# Nanobody substitutions against a RelE/ParE family toxin

The target is a type II toxin-antitoxin system RelE/ParE family toxin from Alphaproteobacteria.

Target sequence: MSRAVLAPIAERDLLQIVRWIAQDNPAVAMAFRDALNDIATSIGNHPEIGVVKSCLASPSTRFLTIKGFPYVVVYTTDKTPPLIVRVIHGARDFPEVLRDL

Starting nanobody, numbered sequentially rather than by an antibody scheme: QVQLVESGGGLVQPGGSLRLSCAASGFTSDIYLMAWFRQAPGKEREGVSWLFSDDDETTYVDSVKDRFTISRHNANNTVYLQMNMLKPEDTAIYYCAALQLSTTGGVIDFSFYWGQGTQVTVSS

Every structure and binding outcome described here is a computational prediction, and none comes from an experiment.

## Candidate 1: F52->A

Predicted binding to the target is preserved under F52->A. The CDR2 phenylalanine rests against target R19, A22 and Q23, whereas alanine only grazes target L15. The binder shifts, losing a hydrogen bond from its W50 but bringing its I31, L33 and L99 onto the target helix, which may offset the missing ring. The starting design remains the incumbent, the best so far and the basis for the next candidate.

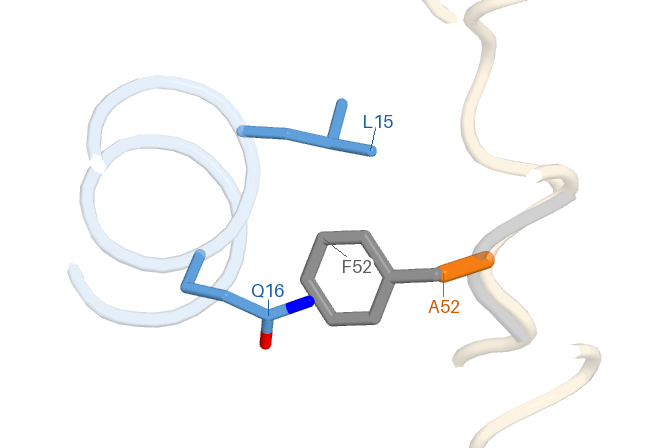
F52->A near target L15 and Q16, with the old binder laid onto the new pose, the old side chain gray, the new one orange and target residues blue. Only one of the repeated predictions is pictured each time, with dashes for its possible hydrogen bonds; the discussion ignores those that don't recur across predictions.

## Candidate 2: D55->E, G106->E and I108->T

Together, D55->E, G106->E and I108->T compromise predicted affinity. In the incumbent, D55 of CDR2 forms a salt bridge with target R19. In CDR3, the G106 backbone hydrogen-bonds to target L6 and E11, and I108 nestles among target L6, L14 and L36.

The candidate cannot be placed reliably, so its contacts are unknown. Glutamate may constrain the loop, or polar threonine may suit the leucines poorly, but no substitution can be singled out. All three are dropped.

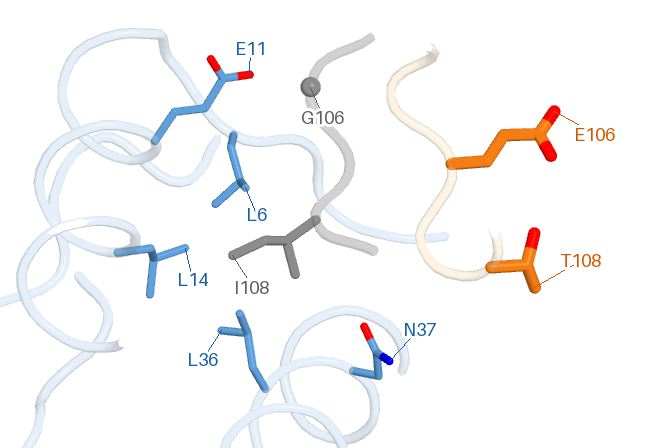
I108->T and G106->E, with the variant laid onto the earlier pose beside target L6, E11, L14, L36 and N37.

## Candidate 3: L99->F, T103->I and F110->L

After L99->F, T103->I and F110->L, modelled binding is better than the incumbent's. All three lie in CDR3. F99 reaches target P26, where leucine had no consistent partner. I103 keeps threonine's contact with target E11 and adds target L15. L110 trades target V18 for A29 and M30, while retaining both packing and a backbone hydrogen bond with target R33.

A better hydrophobic fit plausibly outweighs the lost hydrogen bond between binder G106 and target L6, though the credit belongs to the group. This becomes the incumbent.

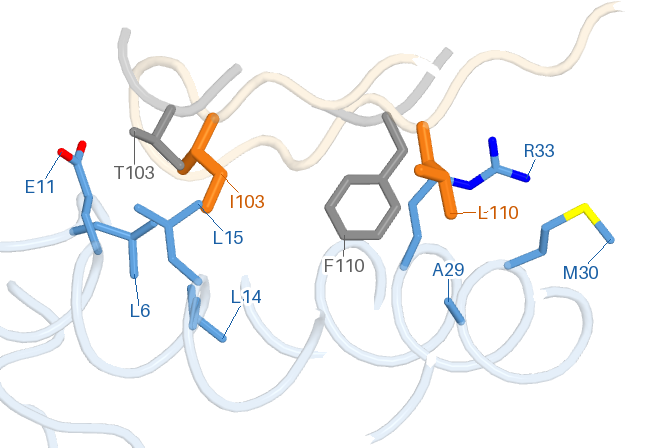
F110->L and T103->I among target residues including E11, L15, A29, M30 and R33.

## Candidate 4: Y32->F

The Y32->F variant's computed affinity probably sinks below the incumbent's. This CDR1 substitution removes only a hydroxyl, and the ring still meets target V18 while adding target R19. The contacts do not explain the decline. Y32 stays.

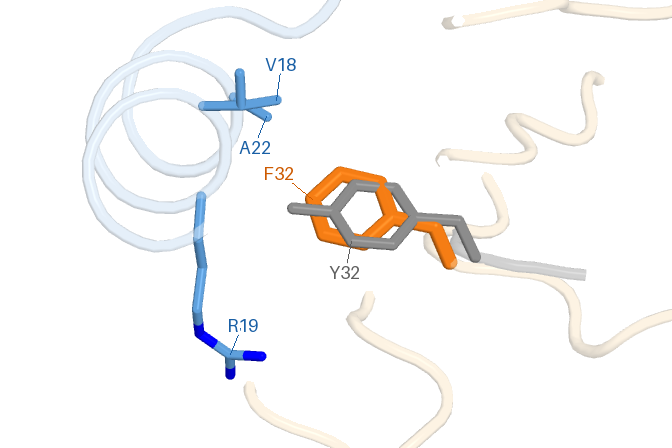
Y32->F beside target V18, R19 and A22.

## Candidate 5: L33->F

Carrying L33->F, the nanobody is predicted to be a weaker binder than the incumbent. The CDR1 leucine touches target P26, while phenylalanine meets target A22 instead. Binder Y32 gains contacts, but binder W50 loses its hydrogen bond to the target Q23 backbone and its contact with target P26. The larger ring may be displacing useful neighbours, and it is not kept.

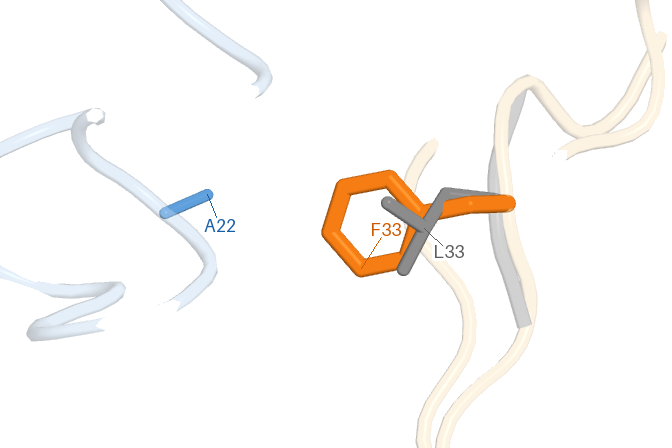
L33->F beside target A22, with the old binder laid onto the new pose.

## Candidate 6: F52->I and L110->F

For F52->I with L110->F, the prediction is far worse binding. I52 gives up the ring's contacts with target R19, A22 and Q23 and merely brushes target R12, L15 and Q16. F110 exchanges target A29 and M30 for target V18 and F32.

The binder moves, and the salt bridge from its D55 to target R19 disappears. Disturbing CDR2 and CDR3 together may leave too little to hold the earlier pose. Neither substitution is kept.

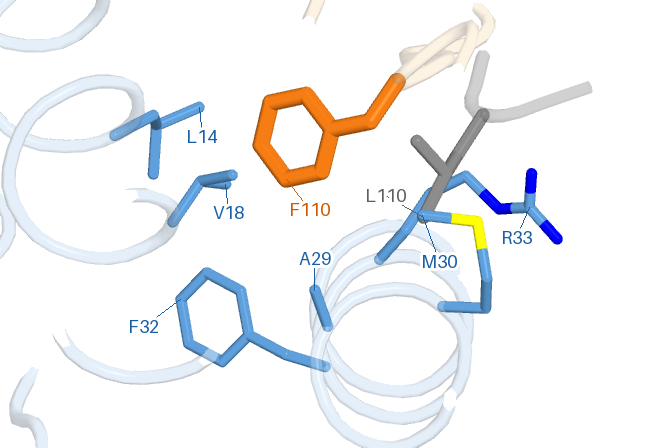
L110->F among target L14, V18, A29, M30, F32 and R33.

## Candidate 7: L33->D

Under L33->D, predicted binding is improved. A nonpolar contact with target P26 gives way to a salt bridge with target R19. The pose changes: binder W50 loses its hydrogen bonds to the target backbone, while binder F37 and L101 pick up target P26 and L14, respectively.

Pairing a negative carboxylate with the positive arginine seems to repay those losses. A position that holds a hydrophobic residue need not prefer one. D33 joins the incumbent.

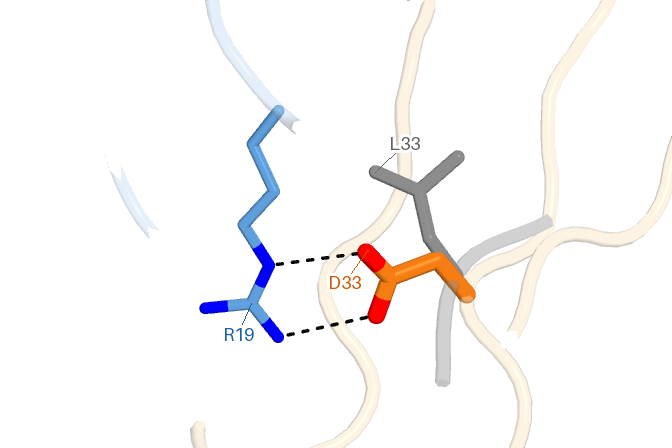
L33->D beside target R19, with the old binder laid onto the new pose.

## Candidate 8: D33->Y

The D33->Y substitution severely compromises modelled affinity. Tyrosine lies against target A22 and cannot form aspartate's salt bridge with target R19. Binder E57 now pairs with that arginine, yet the candidate still fares poorly, suggesting that the placement of the charge matters or that the ring is too bulky. D33 stays.

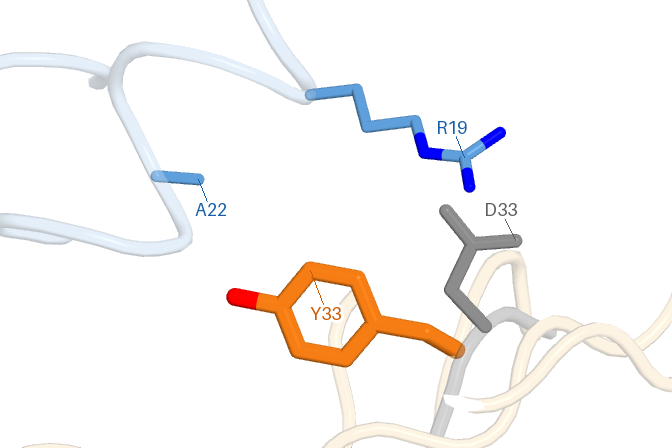
D33->Y beside target R19 and A22.

## Candidate 9: F52->A and D109->N

After F52->A and D109->N, computed binding is better than the incumbent's. F52 by now leans only on target R19, and alanine keeps just a trace of that contact. In CDR3, N109 only skims target R33, where aspartate formed a salt bridge.

Both positions lose contact, so the gain has no direct explanation. Removing the ring might give target R19 room beside binder D33, which was absent when F52->A made no difference in candidate 1, but D109->N could equally be responsible. Both enter the incumbent.

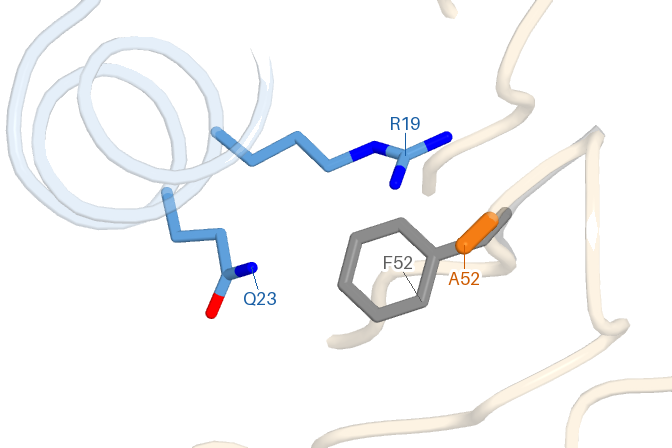
F52->A beside target R19 and Q23.

## Candidate 10: D56->G, E57->S and V107->I

With D56->G, E57->S and V107->I, predicted affinity probably stays level with the incumbent's. CDR2 positions 56 and 57 have no lasting target contact before or after. In CDR3, V107 rests on target R3, while isoleucine lightly touches target R3 and N37. Binder A52 also settles against target R19. These changes appear peripheral, and the incumbent stands.

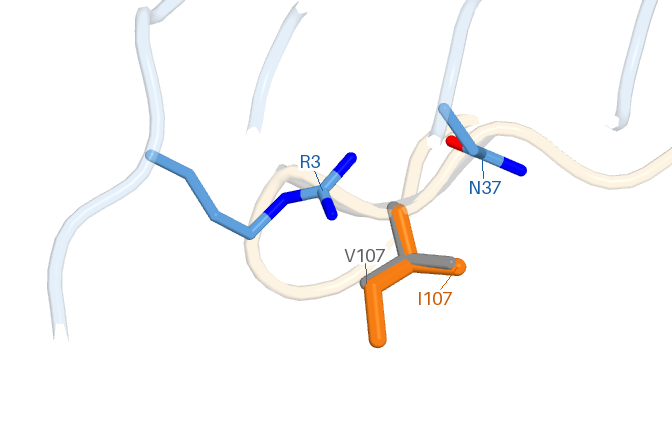
V107->I beside target R3 and N37.

## Candidate 11: D33->S, S53->T and F112->Y

Carrying D33->S, S53->T and F112->Y, the nanobody is expected to bind far more weakly than the incumbent. S33 loses the salt bridge to target R19, and T53 in CDR2 loses serine's faint contact with the same arginine. In CDR3, F112 spans target A22, P26 and M30, of which tyrosine retains only P26.

Both the missing charge and a hydroxyl on a nonpolar patch could contribute. None of the three is kept.

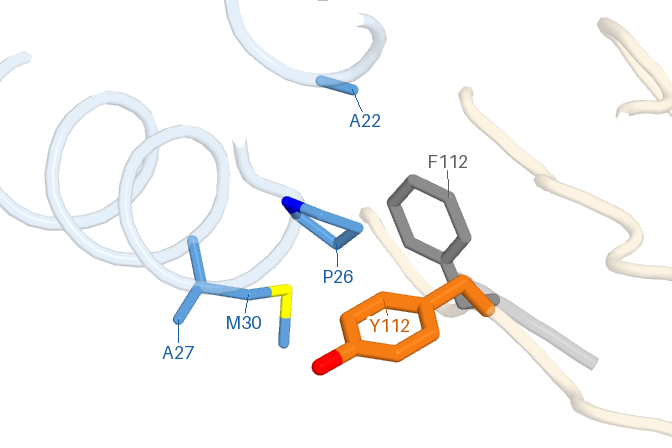
F112->Y beside target A22, P26, A27 and M30.

## Candidate 12: D33->N

For D33->N, the computed verdict is far worse binding. Asparagine makes only glancing contact with target L15 and R19, in place of the salt bridge to R19. Because it is nearly aspartate's size but neutral, this single substitution is the clearest evidence that charge is what matters here. The incumbent keeps D33.

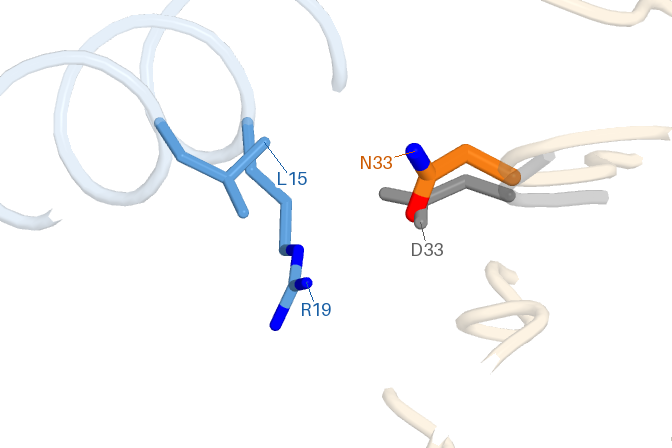
D33->N beside target L15 and R19.

## Candidate 13: W50->F, I108->S and N109->D

Predicted binding is greatly impaired under W50->F, I108->S and N109->D. In CDR2, W50 covers target R19, A22 and Q23, while the smaller F50 reaches only Q23. S108 hydrogen-bonds to target N37 but abandons isoleucine's packing against target L6, L14, R33, L36 and N37.

D109 restores the salt bridge to target R33, which apparently cannot make up for so much lost nonpolar contact. The incumbent is unchanged.

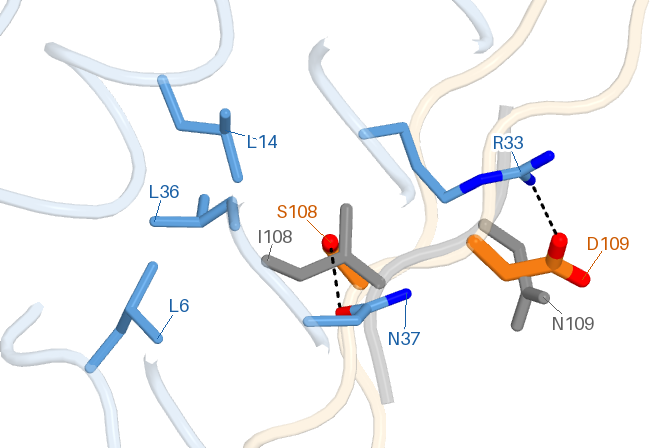
I108->S and N109->D among target L6, L14, R33, L36 and N37.

## Candidate 14: W50->Y

The W50->Y substitution lowers modelled affinity. Tyrosine holds on to target R19 and Q23 but loses target A22, which binder F99 takes up. Tryptophan's broader double ring probably covers this stretch of helix better, and W50 stays.

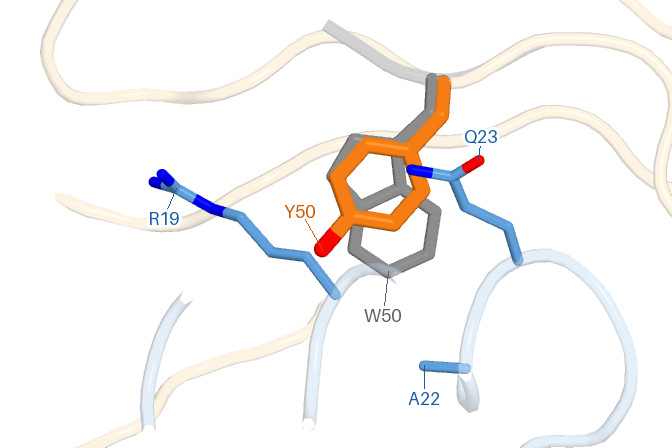
W50->Y beside target R19, A22 and Q23.

## Candidate 15: D56->G and V107->I

After D56->G and V107->I, predicted binding is on par with the incumbent's. Binder position 56 again has no regular partner, and I107 swaps valine's contact with target R3 for light touches on target R3 and N37. As in candidate 10, the extra carbon seems to find nothing useful to fill. Neither substitution is adopted.

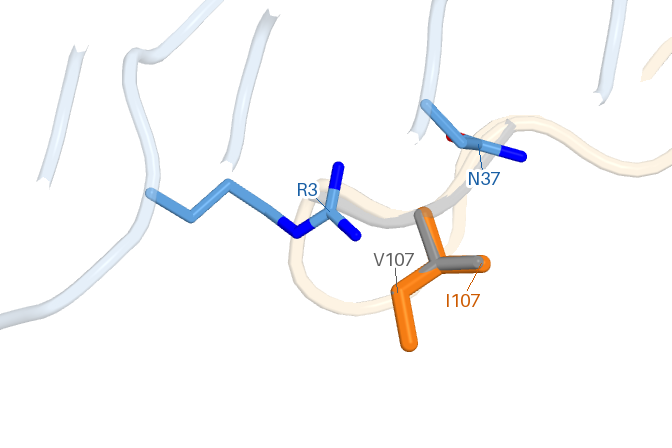
V107->I with target R3 and N37.

## Candidate 16: I103->S and V107->I

With I103->S and V107->I, computed affinity probably sinks far below the incumbent's. I103 lies against target E11, which the smaller, polar serine scarcely reaches, while I107 maintains the contact with target R3. Since V107->I is tolerated in candidates 10 and 15, lost packing at position 103 is the likelier cause, although I103->S is not tested alone. The incumbent stands.

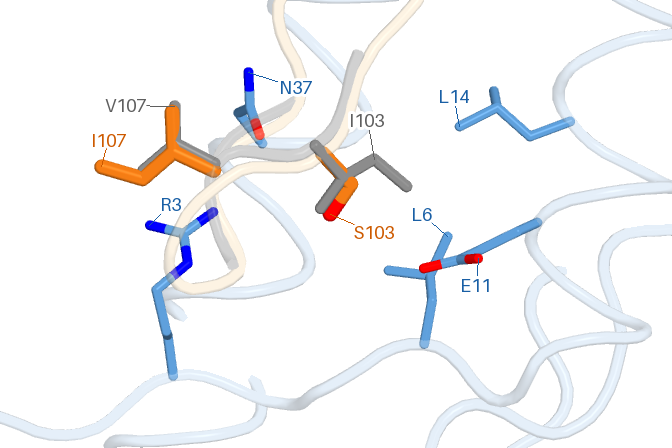
V107->I and I103->S among target R3, L6, E11, L14 and N37.

## The final design

The best design overall is candidate 9, which carries L33->D, F52->A, L99->F, T103->I, D109->N and F110->L. It is predicted to bind far better than the starting nanobody, and its interface is modelled with confidence.

Final sequence: QVQLVESGGGLVQPGGSLRLSCAASGFTSDIYDMAWFRQAPGKEREGVSWLASDDDETTYVDSVKDRFTISRHNANNTVYLQMNMLKPEDTAIYYCAAFQLSITGGVINLSFYWGQGTQVTVSS

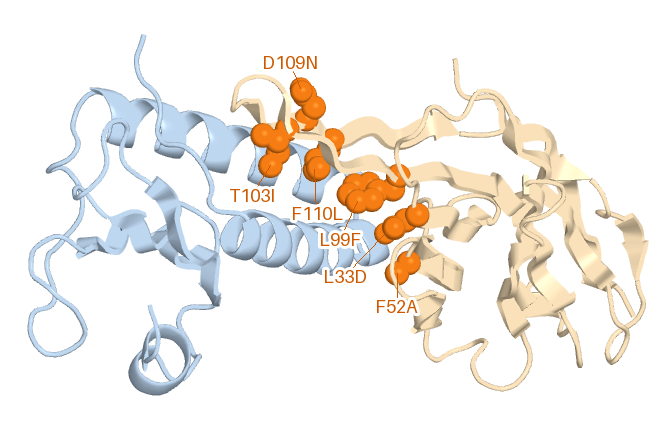
The whole final complex, with the target pale blue, the binder pale orange and side chains that differ from the start as orange spheres.

## What this target wants from a binder

The predictions favor a short, negatively charged side chain at binder position 33, paired with target R19. Binder D54 adds salt bridges to target R12 and R19. Nearby, they favor tryptophan at binder position 50, spanning target R19, A22 and Q23, while position 52 can be as small as alanine.

Along CDR3, the favored design is largely hydrophobic. F99 and L101 cover target L14, L15 and V18, I103 meets target E11, and I108 sits among target L6, L14 and L36. L110 and F112 extend the packing around target M30. Support for these choices comes from modelled contacts and grouped substitutions, so it is less direct than for D33 or W50.

The predictions argue against neutral or aromatic residues at binder position 33, a smaller ring at 50 and removal of the Y32 hydroxyl. They also disfavor combinations that put small polar residues at 103 or 108, or tyrosine at 112. Binder positions 56, 57 and 107 tolerate the substitutions tried, and the salt bridge from position 109 appears dispensable, so each charge pair needs to be judged in its own setting.